# Shaping a minibinder for a Streptomyces DUF3168 protein

The target is a DUF3168 domain-containing protein from Streptomyces: MPDPVSKSPLLPLQKALYERLRASLSVPVYDFVPEPVRGNYVVLGEAVERPDNVHGAYGSDIQHTFHVVVDRAGFSAALAIVDEISQALDHQPESLAPEGHSIVSVRRELTQTFRDQDPRYRHALVRYRIVTAQNGGAAG

The starting minibinder is: MSADSFLRLAESSLRQLEAAGPQDLERVMFGAQPSLARSGFFKGPRFPAWEPATPEVMESRRRRLIRATRAAIRRVRAAQ

Backbone model:
């Protein structure tokens, strides 16, 4: 059992995901969209953390979703953005540097498309599985 | 968007928000957001930019969206 306090990676992971996608994607990235927006965008979605401790270290197994919204009929634009997310994240643990944690793996687990209630919009939801390890056991 | 069209969309969104299980909540929350936001009748709540959306946070956001949607419905109905 590590001597240091177990810390959730969720907050630093959220920041790392936001910064990576904002730098990589052709569309804006939001954490939630409460205001009118035009065009296509990505929103950071739900994060579900399960402990995944190993001998001598704290770790987590995280499912994180991303929402793609396109202002266009048909799913091709949404799926192109899904591909951009894959190019930024899939199998690229080095692309993320959450403070205090290392990324063991990042892989796409699910892609789902659906229509908005307004037929002008299309959605894609992607889910990633992200495995983390807390660094060094030291605070900081 | 007309007031009648807004009310139909908003009432549908409200029913879905109230009924959704945890596995469907995220899809439901985002399923009508572009249309509601563009309607001219709805201003959704603001959420902290860096807040991880854990299941507990998502439930809190559901409650806030329900309140905001009900308030918008009341305002539009009162103006008719």
């Amino acid at each position: 059992m590590p001597d240091p306090v177990s810390k959730s990676p969720l907050l630093p992971l959220q920041k790392a995901l936001y910064e990576r996608l904002r730098a990589s994607l052709s569309v804006p990235v939001y954490d939630f969209v409460p205001e009118p927006v035009r065009g296509n965008y990505v929103v950071l979605g739900e994060a579900v953390e399960r402990p995944d401790n190993v001998h001598g270290a704290y770790g987590s197994d995280i499912q994180h979703t991303f929402h793609v919204v396109v202002d266009r009929a048909g799913f091709s634009a949404a799926l192109a953005i899904v591909d951009e997310i894959s190019q930024a994240l899939d199998h690229q643990p080095e692309s993320l540097a959450p403070e205090g944690h290392s990324i063991v793996s990042v892989r796409r687990e699910l892609t789902q498309t659906f229509r908005d209630q307004d037929p002008r919009y299309r959605h894609a939801l992607v889910r990633y599985r992200i495995v983390t390890a807390q660094n060094g056991g030291a605070a900081g | 968007m007309s007031a009648d069209s807004f009310l139909r969309l908003a009432e549908s969104s409200l029913r879905q928000l109230e009924a959704a299980g945890p596995q469907d909540l995220e899809r439901v929350m985002f399923g009508a957001q572009p249309s509601l936001a563009r309607s001219g009748f709805f201003k959704g709540p603001r959420f902290p930019a860096w807040e991880p959306a854990t299941p507990e946070v998502m439930e809190s956001r559901r409650r806030r969206l329900i309140r905001a949607t009900r308030a918008a419905i009341r305002r539009v109905r009162a103006a008719q």

All structures and binding effects here are computed, and none has been measured.

## The binder's loop and third helix

The first step is P48Y, at a binder loop proline that only grazes target D31. Judged against the starting design, P48Y confers no real change in predicted binding. The tyrosine brushes target F32, while binder R38 trades a hydrogen bond to target Y121 for a salt bridge with target D116. The ring probably finds too little surface to matter. The starting design remains the template, meaning the best design so far, on which each step is built.

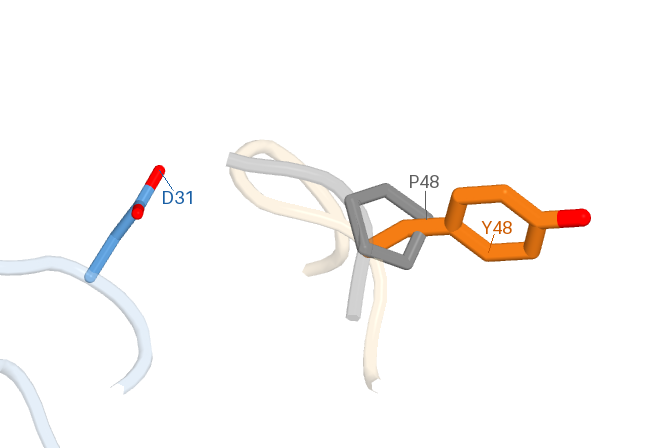
P48Y near target D31, with the old side chain in gray, the new one in orange and the target in blue. Only one of the repeated predictions is pictured each time, with dashes for its possible hydrogen bonds; the text counts only contacts that most of the models share.

Next, M58H replaces a methionine in the third helix that rests against target E46. With M58H, the modelled complex seems much more loosely bound. The binder has no reliable placement, so there are no new contacts to read. A rigid, polar ring may be a poor substitute for a flexible, greasy chain lying along E46. M58 stays.

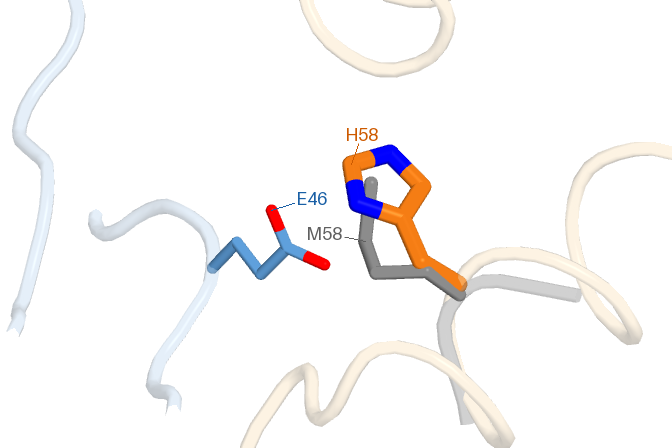
M58H beside target E46.

## Across the target's sheet and its edges

M29R changes a methionine in the binder's second helix that lightly touches target F32. It seems that M29R, placed in the template, is highly unfavorable to predicted binding. No dependable bound arrangement emerges. Perhaps a long, charged side chain is hard to accommodate near the target's strands, though the faint original contact explains little. The change is dropped.

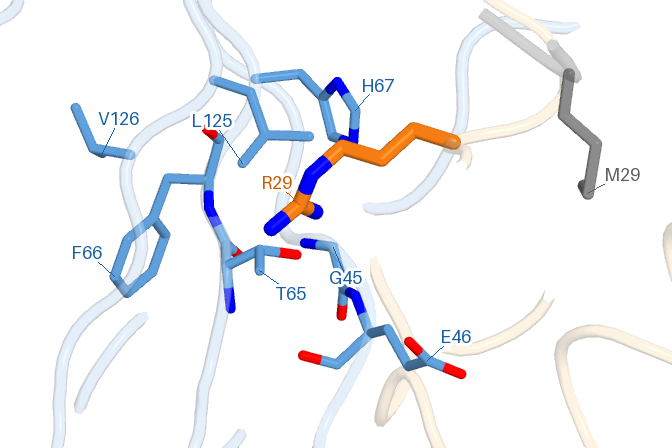
M29R overlaid on the template's pose, with target residues including E46, T65, H67 and L125.

One position along, F30N replaces a phenylalanine lying against target F32, V43 and H67. The F30N variant shows better predicted binding and becomes the template. Asparagine stays against H67 and adds a hydrogen bond to it. Binder R38 again swaps its bond to target Y121 for a salt bridge with target D116, and binder F47 leaves target F32. In this pose, a polar partner for H67 may make up for the lost hydrophobic contact.

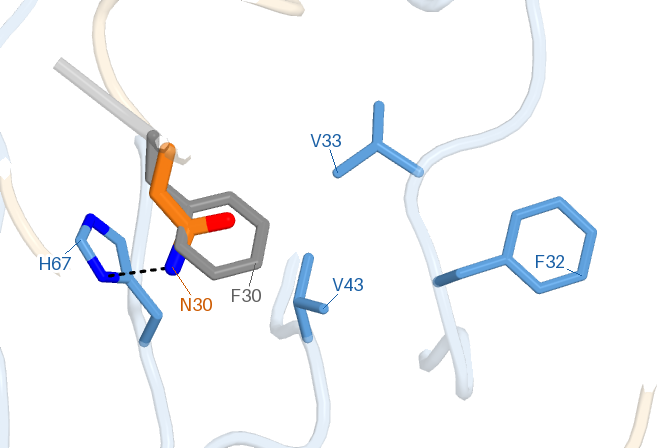
F30N among target F32, V33, V43 and H67.

R27K alters a binder arginine that leans on target F114. Judged against the template, R27K confers greatly diminished binding in the prediction, which cannot place the binder with confidence. Since lysine keeps the charge, the likely loss is arginine's flat guanidinium group, which can stack against an aromatic ring. R27 is retained.

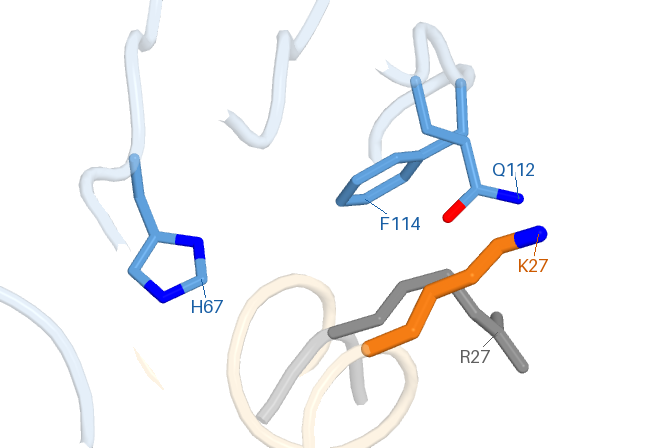
R27K with target H67, Q112 and F114.

In the binder's loop, E51D shortens a glutamate that just reaches target Q14. With E51D, the computed complex seems far more loosely bound, and its geometry is uncertain. So marginal a contact does not explain so large an effect. The template keeps E51.

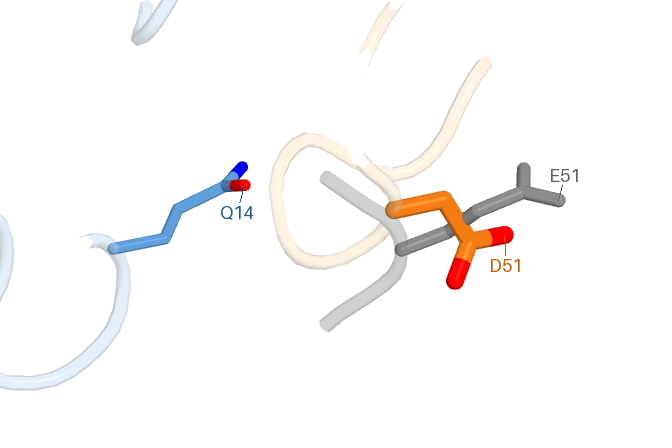
E51D near target Q14.

G31D adds an acidic side chain to the second helix, where glycine skims target D116 and H123. It seems that G31D is strongly unfavorable to modelled binding, and it is discarded. No trustworthy pose results. Aspartate may crowd a close approach between the chains while bringing its negative charge near that of D116.

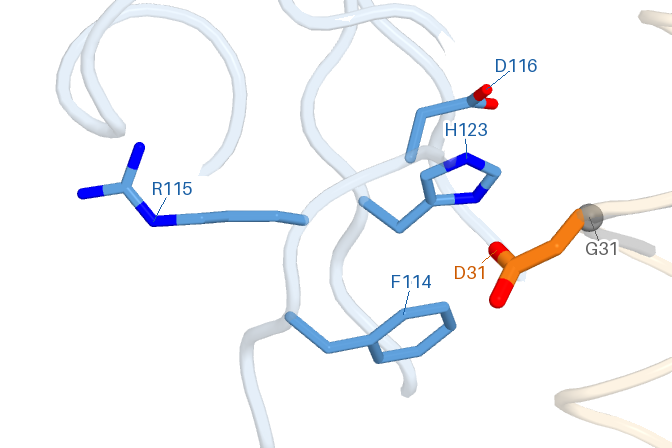
G31D overlaid on the template's pose, beside target F114, R115, D116 and H123.

A turn further on, P34A replaces a proline in slight contact with target V33 and Y41. The P34A variant shows much better predicted binding and is carried forward with F30N. Alanine itself only brushes target V37, Y41, V69 and H123, but the whole binder shifts. Binder S12 gains a hydrogen bond to target Q117, and binder E26 leaves target G45 while gaining a hydrogen bond to target H67. Binder W50 moves off target K15 and Y18. Proline strains a helix, so removing it plausibly lets this one settle better on the sheet.

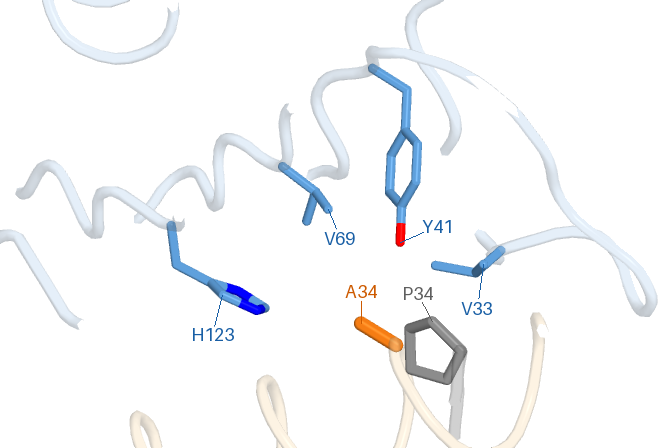
P34A among target V33, Y41, V69 and H123.

## The target's loops around Q117 and E35

The next step combines Q16K, R27W and R61W. In the template, binder Q16 grazes target Q117, binder R27 rests on target F114, and binder R61 forms a salt bridge with target E46. Judged against the template, the trio confers sharply diminished predicted binding and is set aside. The binder's position cannot be resolved. Tryptophan cannot keep the salt bridge and may be too bulky at position 27, but the effects are inseparable.

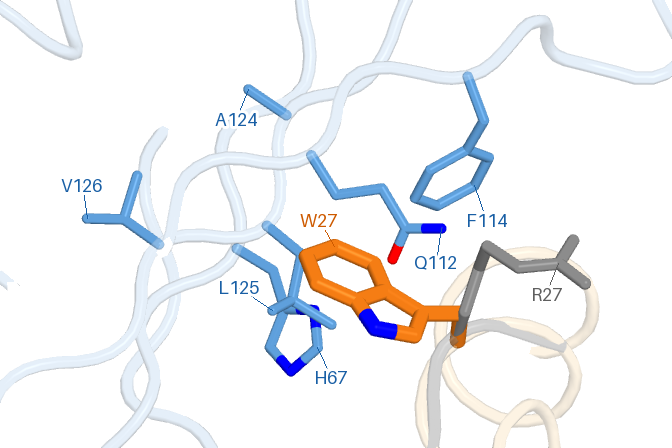
R27W overlaid on the template's pose, with target residues including H67, Q112, F114 and L125.

Q16N, made alone, shortens that first-helix glutamine at the fringe of target Q117. With Q16N, the modelled complex seems about as tightly bound as before, so Q16 stays. Asparagine makes a similar glancing contact, and binder E26 slips off target L125. Either amide probably contributes little in this template.

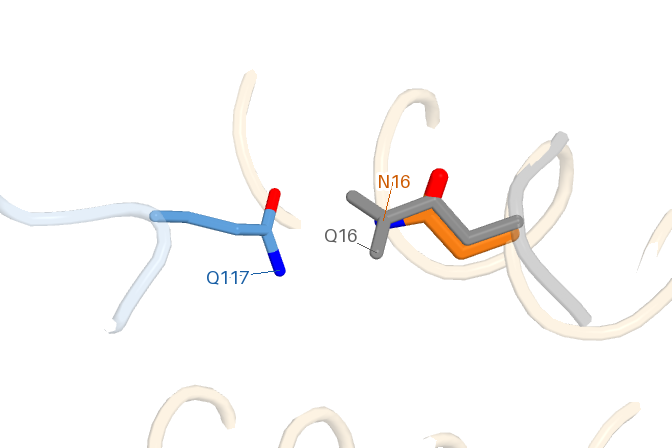
Q16N beside target Q117.

A37M enlarges a second-helix alanine that sits lightly against the target loop from V33 to V37. It seems that A37M, placed in the template, is very unfavorable to predicted binding. Methionine presses against target E35, but the pose moves. Hydrogen bonds from binder S35 to target Q117 and from the binder's G44 backbone to E35 disappear, as does binder E26's contact with target L125. The extra bulk likely pushes the helix out of place, and A37 remains.

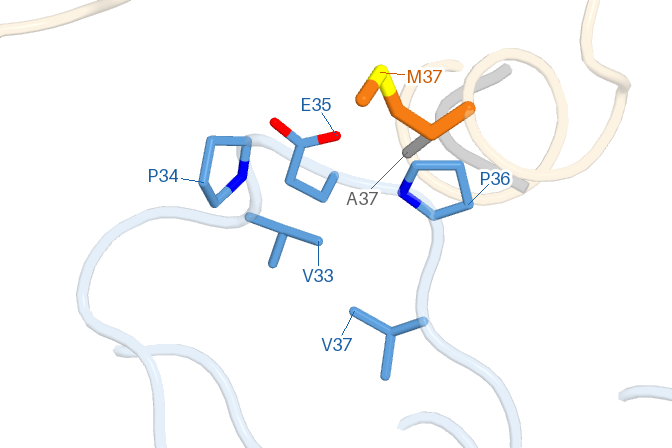
A37M against target V33, P34, E35, P36 and V37.

A37I, R46G and W50L then change that same alanine and two binder loop residues: R46, which lies on target F32, and W50, which covers target L10, L11 and Q14. This variant shows far poorer computed binding and is not kept. It has no convincing docked position. Crowding at position 37 and reduced contact from the loop could each contribute.

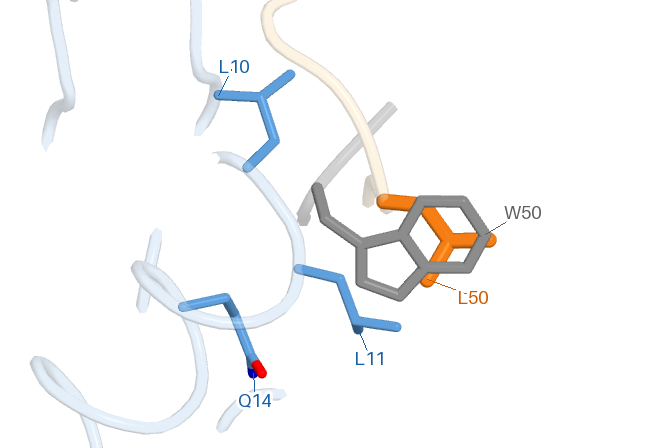
W50L overlaid on the template's pose, near target L10, L11 and Q14.

N30F, Q33H and T69I come together next. Binder N30 hydrogen-bonds to target H67, while binder Q33 and T69 have no lasting target contact. Judged against the template, the combination confers improved predicted binding, and all three changes join P34A in the new template. The restored phenylalanine nestles among target V33, V43, H67, V69 and H123. Binder H33 touches V33 and hydrogen-bonds to target E35, while binder I69 has no steady partner. Binder Q16 also gains a hydrogen bond to target Q117, and binder A37 settles against E35. The shift after P34A may have given phenylalanine a better seat than it originally had, although this step cannot credit any single change.

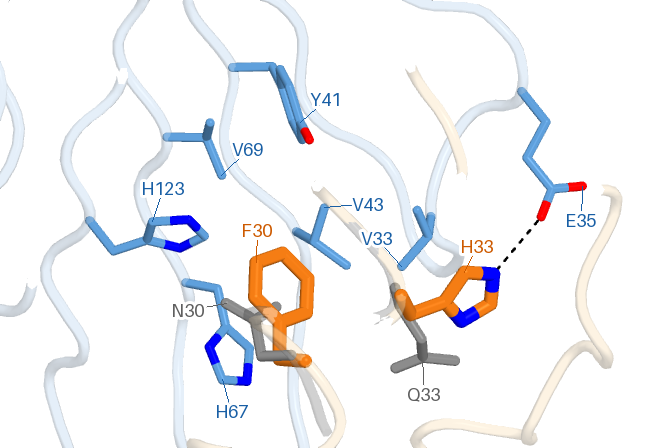
N30F and Q33H with target V33, E35, Y41, V43, H67, V69 and H123.

K43T replaces a binder loop lysine that lies along target E35. With K43T, the predicted complex seems about as tightly bound, leaving the template as it is. Threonine hydrogen-bonds to E35, but binder H33 and the G44 backbone lose their bonds to that glutamate. The gain and losses may roughly cancel.

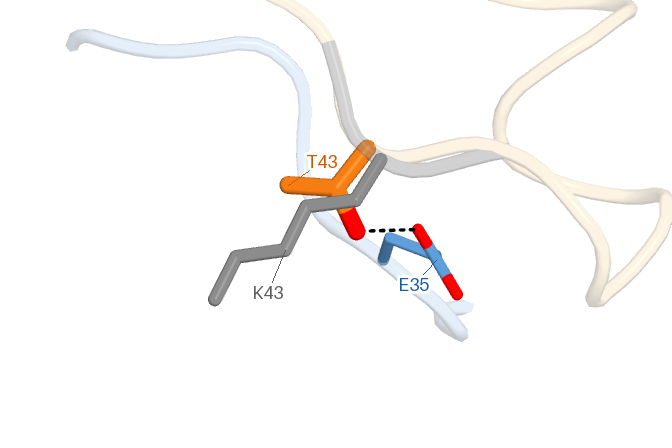
K43T beside target E35.

The following step makes A34D, G44R and R46I. Binder A34 lightly contacts target V33, Y41 and H123, the binder's G44 backbone bonds to target E35, and binder R46 rests on target F32. It seems that this set is strongly unfavorable to computed binding, so it is dropped.

New contacts do form. The aspartate hydrogen-bonds to Y41 and meets H123, the arginine engages F32 and V33 and makes a salt bridge with E35, and the isoleucine still covers F32. However, the aspartate sits near the like charge of target D116, binder F30 and H33 lose V33, and H33 loses its bond to E35. Repulsion and disturbed packing may outweigh the additions.

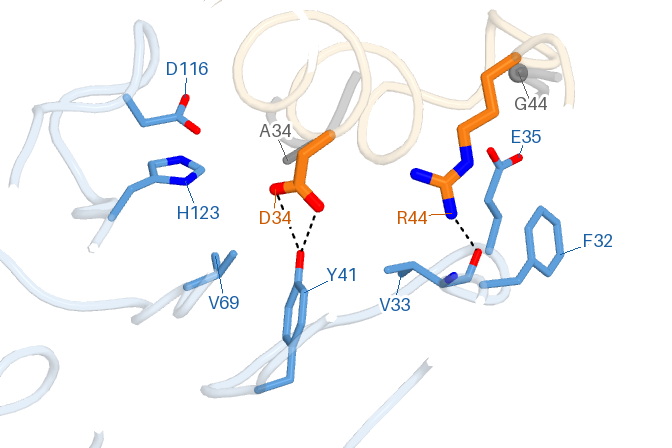
A34D and G44R with target F32, V33, E35, Y41, V69, D116 and H123.

F42L, R46E and E51A all fall in the binder's loop. F42 grazes target E35, R46 lies against target F32, and E51 skims target L10 and A47. The variant shows poorer predicted binding and is left behind. The leucine and alanine keep those faint contacts, but the new glutamate hardly reaches F32. Binder Q16 loses its bond to target Q117, and binder H33 and K43 loosen their hold on E35. Weaker contact with F32 and a more negative loop near E35 are plausible causes, though neither is isolated.

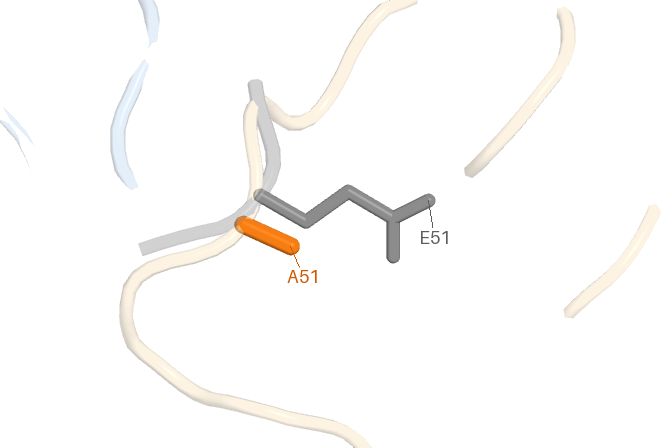
E51A, with no target residue close enough to be drawn.

K43R revisits the binder lysine alongside target E35. Judged against the template, K43R confers essentially no change in expected binding, and K43 stays. Arginine forms a salt bridge with E35, but such pairs often gain little where water competes. Lysine, threonine and arginine fare alike, suggesting a tolerant position.

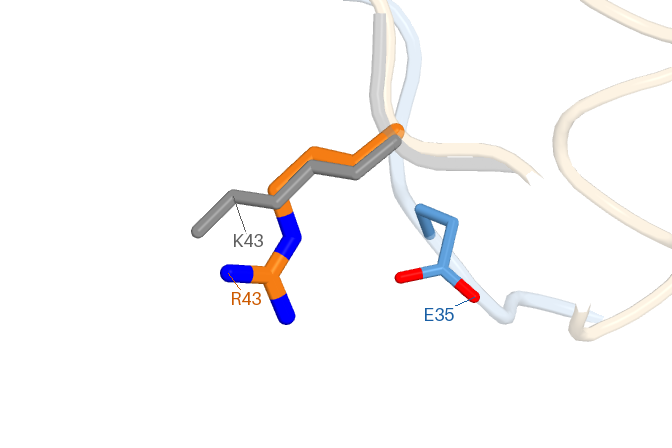
K43R beside target E35.

In the first helix, S13K replaces a serine that hydrogen-bonds to target Q117. With S13K, the modelled complex seems more loosely bound, so S13 is kept. Lysine only brushes Q117, and binder S12 and Q16 lose their hydrogen bonds to it too. The long side chain probably disrupts a closely fitted polar network.

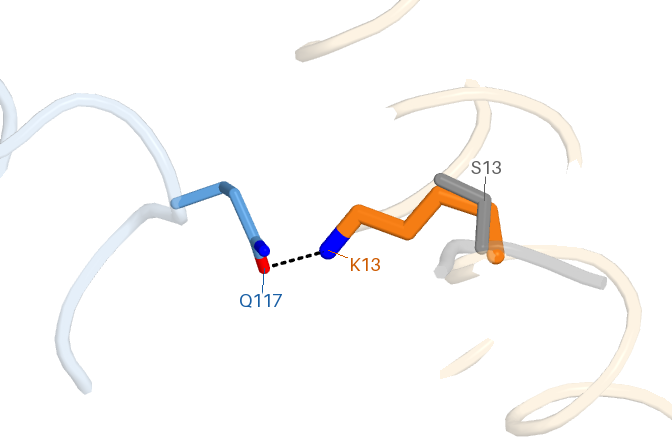
S13K beside target Q117.

## The patch around target H67

F30I changes the binder phenylalanine seated among target V33, V43, H67, V69 and H123. It seems that F30I, placed in the template, is highly unfavorable to predicted binding, and it is not adopted. Of those partners, isoleucine keeps only H67. Binder E26 gains contact with target G45 and L125 but loses its packing against target T65 and its bond to H67. Binder W50 reaches target K15, while binder Q16 loses its bond to target Q117. A shorter, branched side chain apparently cannot span the patch as the ring does.

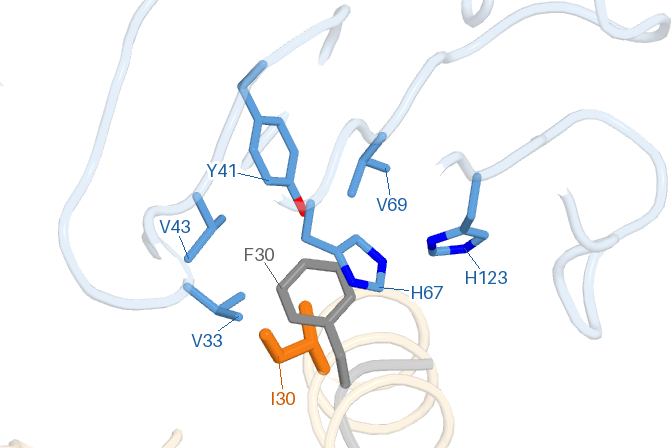
F30I among target V33, Y41, V43, H67, V69 and H123.

## The interface as a whole

The best design differs from the start by Q33H, P34A and T69I, and is predicted to bind far better, with a confidently modelled interface: MSADSFLRLAESSLRQLEAAGPQDLERVMFGAHASLARSGFFKGPRFPAWEPATPEVMESRRRRLIRAIRAAIRRVRAAQ

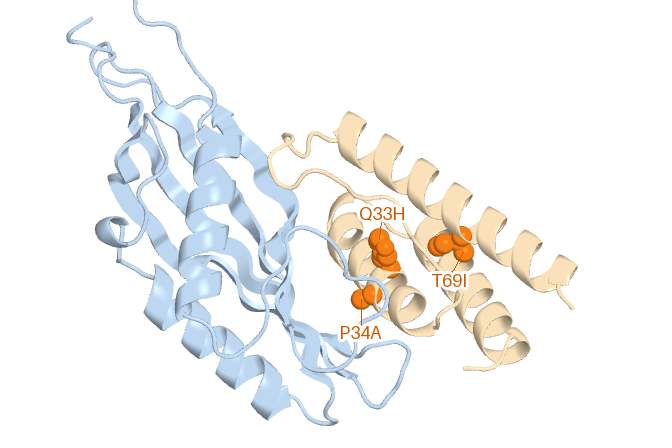
The final complex, with the target in pale blue, the binder in pale orange and side chains that differ from the start as orange spheres.

The predictions favor a second helix lying close against the target's sheet, with small residues at binder positions 31, 34 and 37. Alanine in place of proline at 34 is the clearest single gain. With that in place, they favor phenylalanine at 30 for the patch around target H67, although asparagine did better in the original pose. Binder E26 supplies hydrogen bonds to target T65, H67 and the E46 backbone, arginine at 27 suits target F114, and histidine at 33 reaches target E35.

Around this core, the models favor neutral polar side chains at binder 12, 13, 16 and 35 facing target Q117, and methionine at 58 against target E46. Binder R46 and W50 cover target F32 and the L10–L11 patch, though neither was changed alone. Binder positions 43 and 48 appear tolerant.

The predictions argue against bulk at binder 37, acidic side chains near target D116, lysine at 13 and arginine at 29. They also urge care with conservative-looking swaps such as R27K, E51D and F30I, each of which greatly weakens computed binding.